The target is a GYD domain-containing protein from Amycolatopsis.

Target sequence: MPTYRVLVRGKFDRPTEAVRAKLLANAGAADLVFSETGALAYSRHLGGFSYRVVVEVEAGEDATQRAHDQAELMAMELLEREGYPYRDLTVSSTCMDDVKVNRR

Starting binder, a nanobody numbered sequentially along its chain: QVQLQESGGGLVQAGGSLRLSCAASGTLSSNYITGWYRQAPGKEREFVATIPSSGRTHYADSVKGRFTISRDNAKNTVYLQMNSLKPEDTAVYYCAVLELIDPARNKFYLYWGQGTQVTVSS

Modelled complex:
């Protein structure tokens, strides 16, 4: 099953003062690595965020699109569960099966 | 295994309404997220709506105020009420279910339906 490192980027959408306080309390411990659990990272300026996740999908013609859709839904789930308002999600990825073993 | 079956698509005139259903076969945990996506001919699949575990719905800007997503957990069924339809809403509509299968590792599995055609004539 192909594995993707998926990056979901977005912007916080006019967070309330309470939400900003929560974001700042959780800021600075962000993990900038891709993982199966996924991780939300953002600067203390709270302009935008990134979500990095490793996704496995069944092989097929639209495997990349399915990986992107899954990661986007996972990011949305996290943001909604935390109460973080968001907008302007964009998605990009690298298929790990295409990455050369001898790199660096 | 979970299988998803969409229904309720069809041909409708602009300004009309349709209600899509997505029935899940098999057992879903209480921790799942449902979404609707659509794909028009020659375009990439795009997000339409989602109803996450929090219950707070989210919509693409192009459908806000016109579409309403809901779910009936007892029937494992998700609905998309589409009002004030426009020709640009013409697409194959897919339901998706993201299920949390391992809470300890935050591991999800994504299920897709086969799609239902919606055609909006001008």
């Amino acid at each position: 099953m192909p594995t993707y490192r998926v990056l979901v980027r977005g912007k916080f959408d006019r967070p309330t003062e309470a939400v900003r306080a929560k974001l700042l309390a959780n800021a600075g411990a962000a993990d900038l690595v891709f993982s199966e659990t996924g991780a939300l990272a953002y600067s203390r300026h709270l302009g935008g965020f990134s979500y990095r996740v490793v996704v496995e999908v069944e092989a097929g013609e639209d495997a990349t699109q399915r990986a992107h859709d899954q990661a986007e839904l996972m990011a949305m789930e996290l943001l909604e569960r935390e109460g973080y308002p968001y907008r302007d999600l964009t998605v990009s990825s690298t298929c790990m099966d295409d990455v050369k073993v001898n790199r660096r | 295994q979970v299988q998803l079956q969409e229904s309720g698509g069809g041909l409708v005139q602009a300004g009309g309404s349709l209600r899509l259903s997505c029935a899940a076969s098999g057992t879903l945990s209480s921790n799942y997220i449902t979404g609707w996506y659509r794909q028009a001919p020659g375009k990439e699949r795009e997000f339409v709506a989602t109803i996450p575990s929090s219950g707070r719905t989210h919509y693409a800007d192009s459908v806000k105020g016109r579409f309403t997503i809901s779910r009936d957990n007892a029937k494992n069924t998700v609905y998309l009420q589409m009002n004030s339809l426009k020709p640009e809403d013409t697409a194959v509509y897919y339901c998706a279910v993201l299920e949390l299968i391992d809470p300890a590792r935050n591991k999800f599995y994504l299920y897709w339906g086969q799609g239902t055609q919606v055609t909006v004539s001008s």

All structures and binding effects below are model predictions rather than measurements, and experiments might show something different.

In the first trial, introducing Phe108→Tyr into the binder's CDR3 greatly raised its predicted affinity for the target. The phenylalanine had rested against Met74 and Glu77 on a target helix. Tyrosine kept that packing and added hydrogen bonds to the target's Glu77 and Arg81. A hydroxyl can both donate and accept hydrogen bonds, which probably suited a spot where a greasy methionine lies beside charged side chains. This variant became the baseline, the design on which further swaps were made.

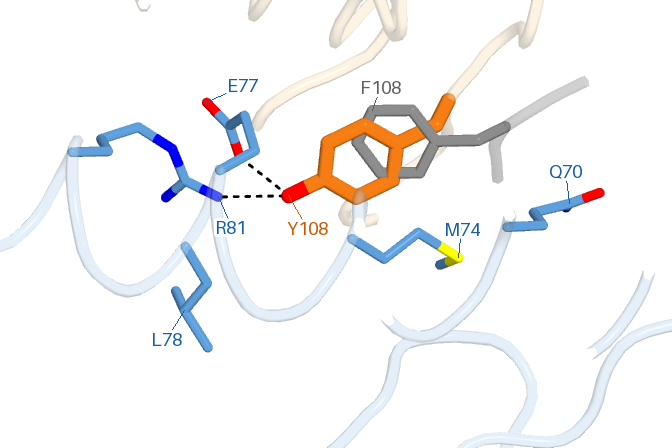
Phe108→Tyr near the target's Met74, Glu77 and Arg81, with the old side chain in gray, the new one in orange and target residues in blue. The close-ups each come from a single predicted structure, whose polar contacts are dashed; only those that persist from model to model count as bonds in the text.

As for Tyr32→Asn and Ile33→Leu in CDR1 with Ser54→Asn in CDR2, the binder was predicted to bind better. Position 32 had no lasting contact with the target either way, and position 54 only grazed its Glu80. Leu33 kept the isoleucine's contacts with the target's Met76 and Glu77 and also reached Leu73, while the binder's Arg56 gave up a salt bridge to Glu80. Leucine branches farther from the backbone and may have fitted the helix better, but no swap was tested alone. All three were carried into the new baseline.

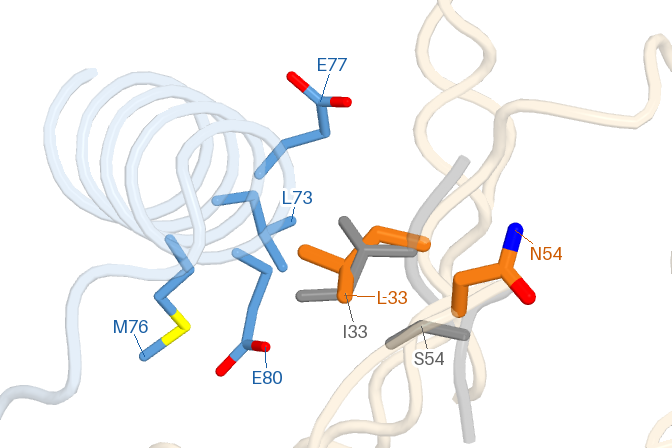
Ile33→Leu and Ser54→Asn with the target's Leu73, Met76, Glu77 and Glu80.

With Thr50→Ser, Asn54→Gly and Arg56→Phe, all in CDR2, the modelled interaction with the target suffered badly. The smaller residues gave up light contacts, Ser50 with the target's Leu73 and Gly54 with its Glu80. Phe56 kept the arginine's backbone hydrogen bond to Glu80 but gained nothing with its ring, and the binder's Leu33 came away from Leu73. A looser fit was a plausible cause, though no single swap could be blamed. The baseline stayed.

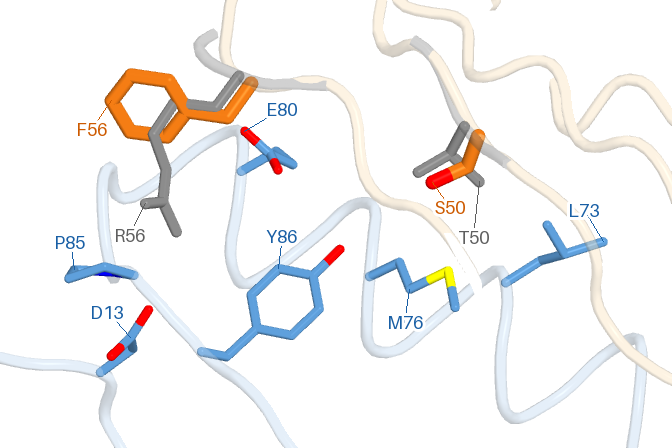
Arg56→Phe and Thr50→Ser with the target's Leu73, Met76, Glu80 and Tyr86.

Predicted affinity after Asn31→Lys in CDR1 was reduced. Neither residue held a steady contact with the target. Elsewhere, the binder's Ser53 and Asn54 gained hydrogen bonds to the target's Glu77 and Glu80, respectively, while its Arg56 lost the bond to Glu80 and its Leu98 left Glu77. These mixed changes did not clearly explain the result, and the swap was dropped.

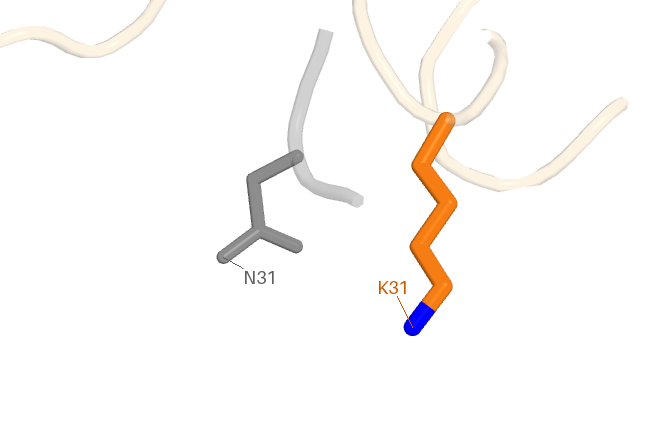
Asn31→Lys, with the old binder laid onto the new pose and no target residue close enough to draw.

Introducing Gly55→Ala in CDR2 with Asn106→Asp and Leu110→His in CDR3 sharply lowered predicted affinity. The variant could not be placed reliably on the target, so only the old contacts offered clues. Gly55 had brushed the target's Glu80, Asn106 had hydrogen-bonded to its Arg81 and the backbone of Thr37, and Leu110 had leaned on its Gln70. Aspartate cannot donate a hydrogen bond as an amide does, and it would bring negative charge near the target's Glu36, but that was only one possible cause. The baseline was kept.

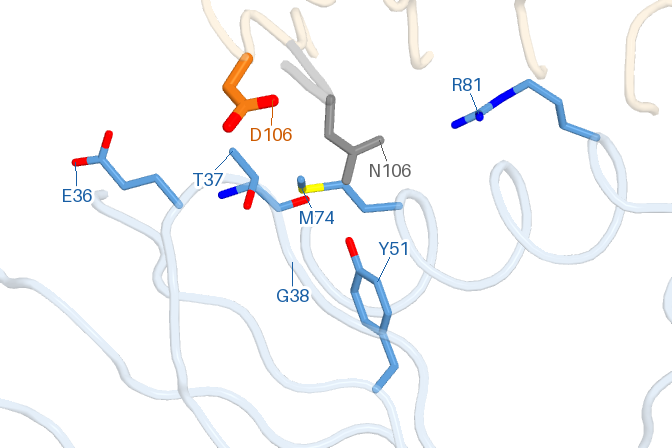
Asn106→Asp, laid onto the earlier design's pose, near the target's Glu36, Thr37 and Arg81.

As for Arg56→Tyr alone in CDR2, the binder was expected to bind worse. The arginine's backbone had hydrogen-bonded to the target's Glu80. The tyrosine lacked that bond and lay against Gly83, in the loop after the target helix. In this setting, the small new contact apparently did not repay the loss, and the swap was not kept.

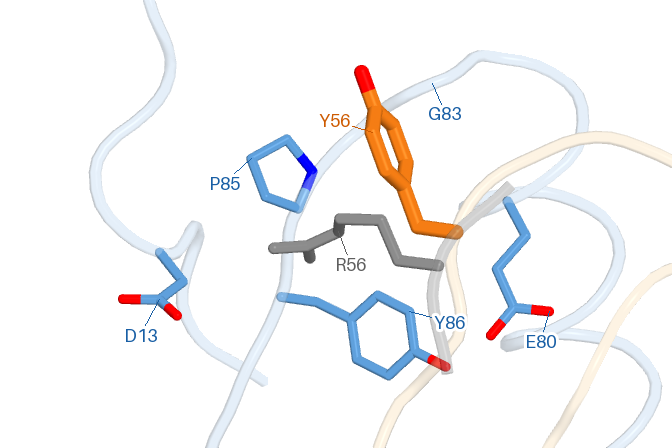
Arg56→Tyr near the target's Glu80, Gly83, Pro85 and Tyr86.

The computed interaction between the target and the Asn106→Gly variant suffered. With no side chain at this CDR3 position, the hydrogen bonds to the target's Thr37 and Arg81 disappeared, leaving only a faint touch on Glu36 and Thr37. The binder's Leu100 and Leu110 gained packing on the target's Glu77 and Leu73, respectively, seemingly too little to compensate here. The baseline was unchanged.

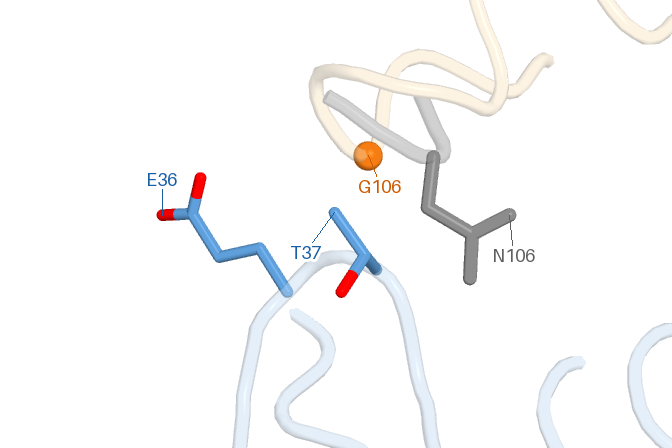
Asn106→Gly beside the target's Glu36 and Thr37, with the old binder laid onto the new pose.

Predicted affinity after Gly55→Gln in CDR2 with Leu100→Asp and Tyr108→Met in CDR3 was greatly reduced. Gln55 made no steady contact, and Asp100 lost the leucine's packing on the target's Arg81. Met108 still touched the target's Met74 and made a backbone hydrogen bond to Gln70, but the tyrosine's bonds to Glu77 and Arg81 were gone. The whole binder shifted, and its Pro52 and Arg56 let go of the target's Glu80. Weakening the hold on this end of the helix probably mattered, though the swaps could not be separated. None was kept.

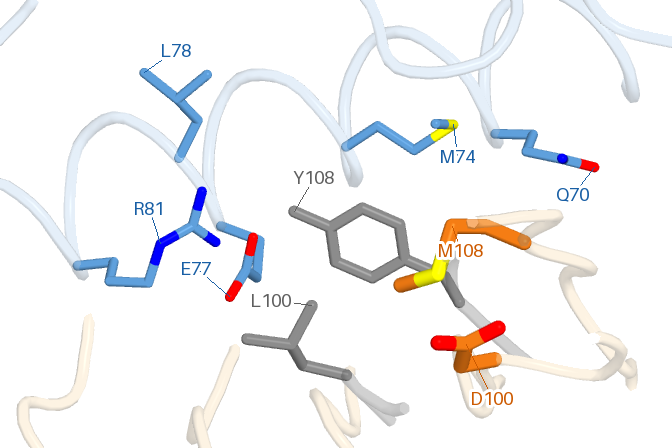
Tyr108→Met and Leu100→Asp with the target's Gln70, Met74, Glu77 and Arg81.

Introducing His58→Tyr into CDR2 lowered the binder's predicted affinity. Histidine had packed against the target's Tyr86 and hydrogen-bonded to its Glu80. Tyrosine kept the Tyr86 contact and added Met76, but lost the bond. The compact, polar histidine ring may have suited this spot beside a carboxylate better than a larger ring did, and it remained in the baseline.

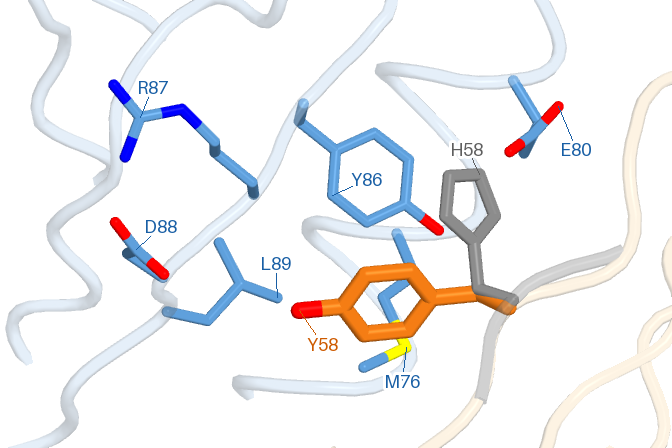
His58→Tyr with the target's Met76, Glu80 and Tyr86.

As for Pro52→Val and Asn54→Leu in CDR2 with Tyr108→Asp in CDR3, the binder was predicted to bind much worse. No trustworthy model of the complex emerged. Pro52 had rested on the target's Glu80, which Asn54 barely reached, and Tyr108 had engaged its Met74, Glu77 and Arg81. Aspartate would remove that ring and put a negative charge near Glu77, while losing proline could loosen CDR2. Either might have contributed, and the set was discarded.

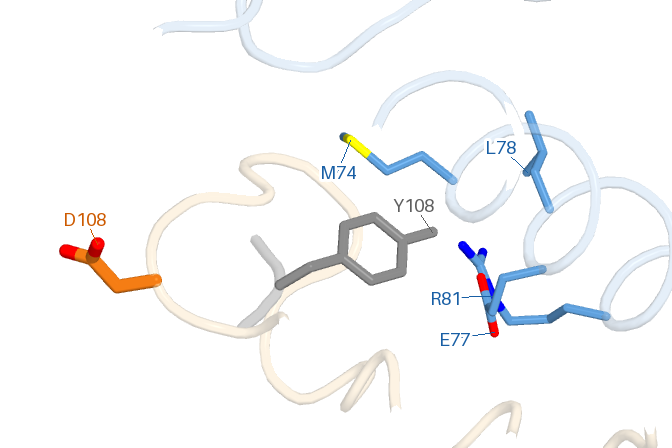
Tyr108→Asp, laid onto the earlier design's pose, near the target's Met74, Glu77 and Arg81.

With Ser29→Gly in CDR1, Arg56→Tyr in CDR2 and Asn106→Gly in CDR3, the modelled interaction benefited greatly. Position 29 had no steady target contact before or after, and Gly106 again gave up the asparagine's hydrogen bonds. This time, however, Tyr56 settled against the target's Glu80, Gly83 and Tyr84, with a backbone-to-backbone hydrogen bond to Glu80 and another bond to the backbone of Tyr84. The binder's Thr50 also gained a hydrogen bond to Glu80, and its His58 packed against that residue.

Arg56→Tyr and Asn106→Gly had each been unfavorable alone, so the gain depended on the combination or on Ser29→Gly, which was not tested separately. The flexible glycines may have let the binder seat CDR2 more closely. All three swaps entered the baseline.

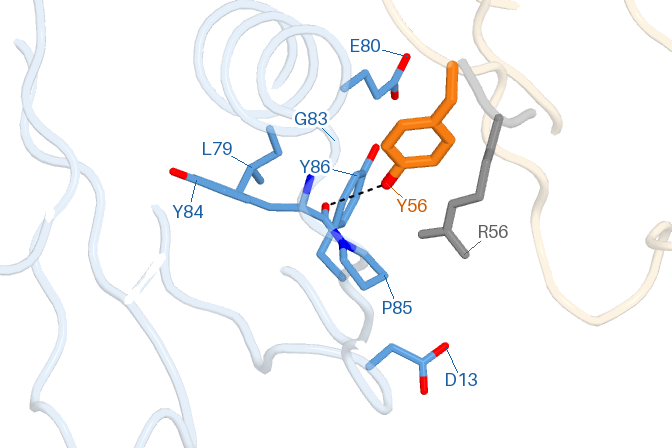
Arg56→Tyr with the target's Glu80, Gly83, Tyr84 and Pro85.

Predicted affinity after Leu33→Ile in CDR1, Thr50→Asp in CDR2 and Leu98→Glu in CDR3 was sharply reduced. The variant had no dependable placement on the target. The original residues had together covered the target's Leu73, Met74 and Met76, with Thr50 also bonded to its Glu80. Carboxylates would be costly to bury on this greasy patch and could be repelled by the nearby glutamates. They were likelier causes than the isoleucine, which earlier designs had accommodated. The baseline stood.

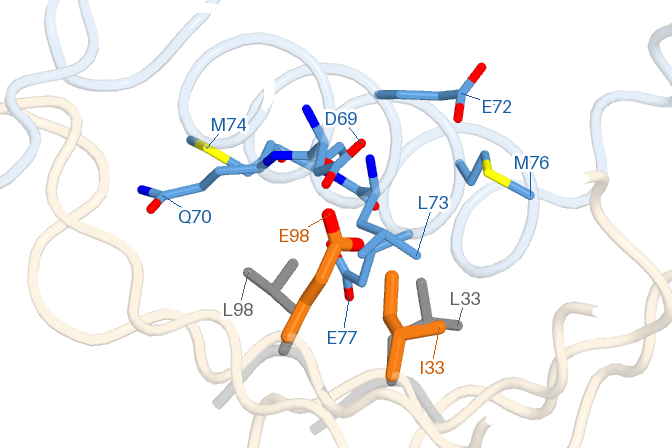
Leu98→Glu and Leu33→Ile, laid onto the earlier design's pose, near the target's Leu73, Met74, Met76 and Glu77.

Introducing Ile51→Glu, Gly55→Ser and Tyr56→Leu into CDR2 greatly lowered predicted affinity. Glu51 only skimmed the target's Glu80, as isoleucine had, and Ser55 lost the glycine's light contacts. Leu56 packed on the target's Gly83, Tyr84 and Pro85 but made neither of the tyrosine's hydrogen bonds, and the binder's His58 came off Glu80. This suggested that greasy contact with the loop was not enough, although the other swaps may have shared the blame. All were dropped.

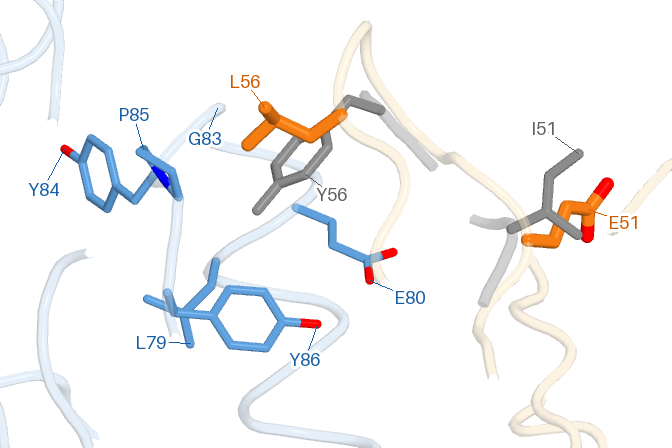
Tyr56→Leu and Ile51→Glu with the target's Glu80, Gly83, Tyr84 and Pro85.

As for Leu33→Phe in CDR1, the binder was expected to bind about as well as before. The ring kept the leucine's contacts with the target's Leu73, Met76 and Glu77 and extended to Glu80. The site apparently had room for a larger hydrophobic group without rewarding it, so the baseline kept leucine.

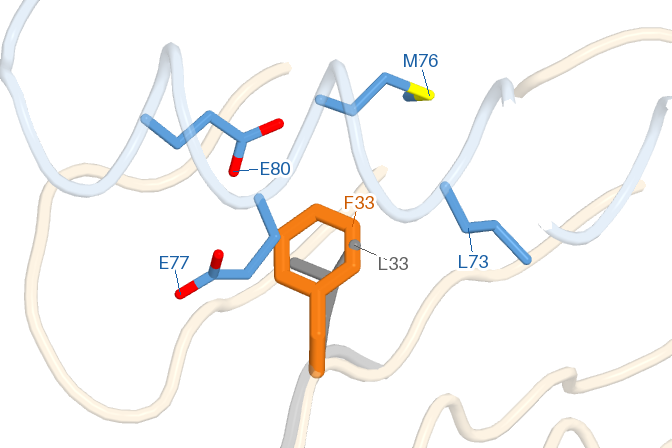
Leu33→Phe with the target's Leu73, Met76, Glu77 and Glu80.

With Thr50→Arg, Pro52→His and Asn54→Ser in CDR2, the computed interaction suffered heavily. The binder's position on the target became too uncertain to read new contacts. Thr50 had touched the target's Met76, and both it and Pro52 had held Glu80, with Asn54 at the fringe. Arginine might seem a natural partner for glutamate, but it and histidine may have been too bulky for this close fit. The baseline was retained.

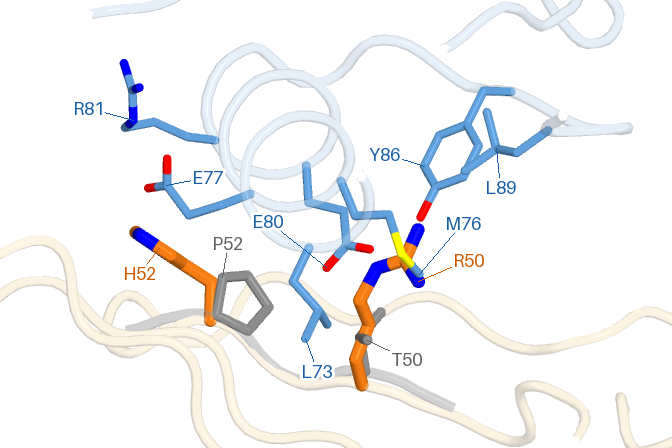
Thr50→Arg and Pro52→His, laid onto the earlier design's pose, near the target's Met76, Glu80 and Tyr86.

Predicted affinity after His58→Phe in CDR2 was reduced. Both rings packed against the target's Glu80 and Tyr86, so the contacts did not explain the difference. Together with the earlier tyrosine result, it hinted at a preference for the smaller, more polar ring, and histidine stayed.

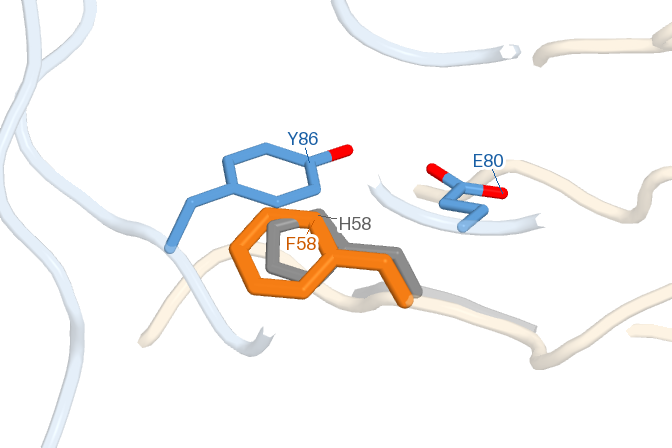
His58→Phe with the target's Glu80 and Tyr86.

Introducing Tyr56→Asn into CDR2 lowered predicted affinity by a wide margin. The short amide hardly reached the target's Glu80, and the tyrosine's hydrogen bonds and packing along Glu80, Gly83 and Tyr84 were lost. The binder's Leu33 also slipped off the target's Leu73. As a lone swap, this indicated that the baseline relied heavily on Tyr56, which was retained.

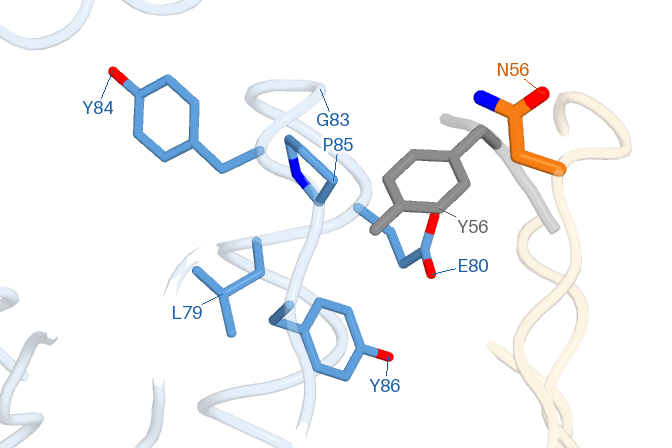
Tyr56→Asn with the target's Glu80, Gly83 and Tyr84.

The best design overall was therefore the baseline carrying Ser29→Gly, Tyr32→Asn, Ile33→Leu, Ser54→Asn, Arg56→Tyr, Asn106→Gly and Phe108→Tyr. Its interface was modelled with confidence, and it was predicted to bind far better than the starting nanobody.

Final sequence: QVQLQESGGGLVQAGGSLRLSCAASGTLGSNNLTGWYRQAPGKEREFVATIPSNGYTHYADSVKGRFTISRDNAKNTVYLQMNSLKPEDTAVYYCAVLELIDPARGKYYLYWGQGTQVTVSS

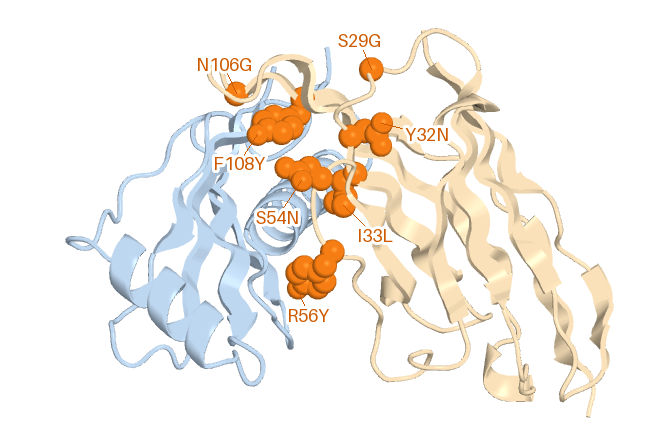
The whole final complex, with the target in pale blue, the binder in pale orange and the side chains that differ from the start as orange spheres.

For this target, the predictions favored hydrophobic cover over the helix bearing Leu73, Met74 and Met76. The binder supplied it through leucine or phenylalanine at 33, leucines at 98 and 110, and the framework residues Tyr37 and Phe47, while its Arg45 formed a salt bridge with the target's Asp69. Those framework residues were never varied. Tyrosine was preferred at binder position 108, although in the final model it retained only its packing on Met74.

Around the target's Glu80 and the loop from Gly83 to Tyr86, the predictions favored compact Thr50 and Pro52 in the binder, histidine over larger rings at 58, and a tyrosine at 56 able to both pack and hydrogen-bond. That tyrosine paid off only in the company of Gly29 and Gly106, so a swap that loses alone can still merit a try in combination. The predictions disfavored shrinking Tyr56 and, with less certainty because the swaps came in groups, adding bulk at 50 and 52 or acidic side chains facing the target's greasy, glutamate-lined helix.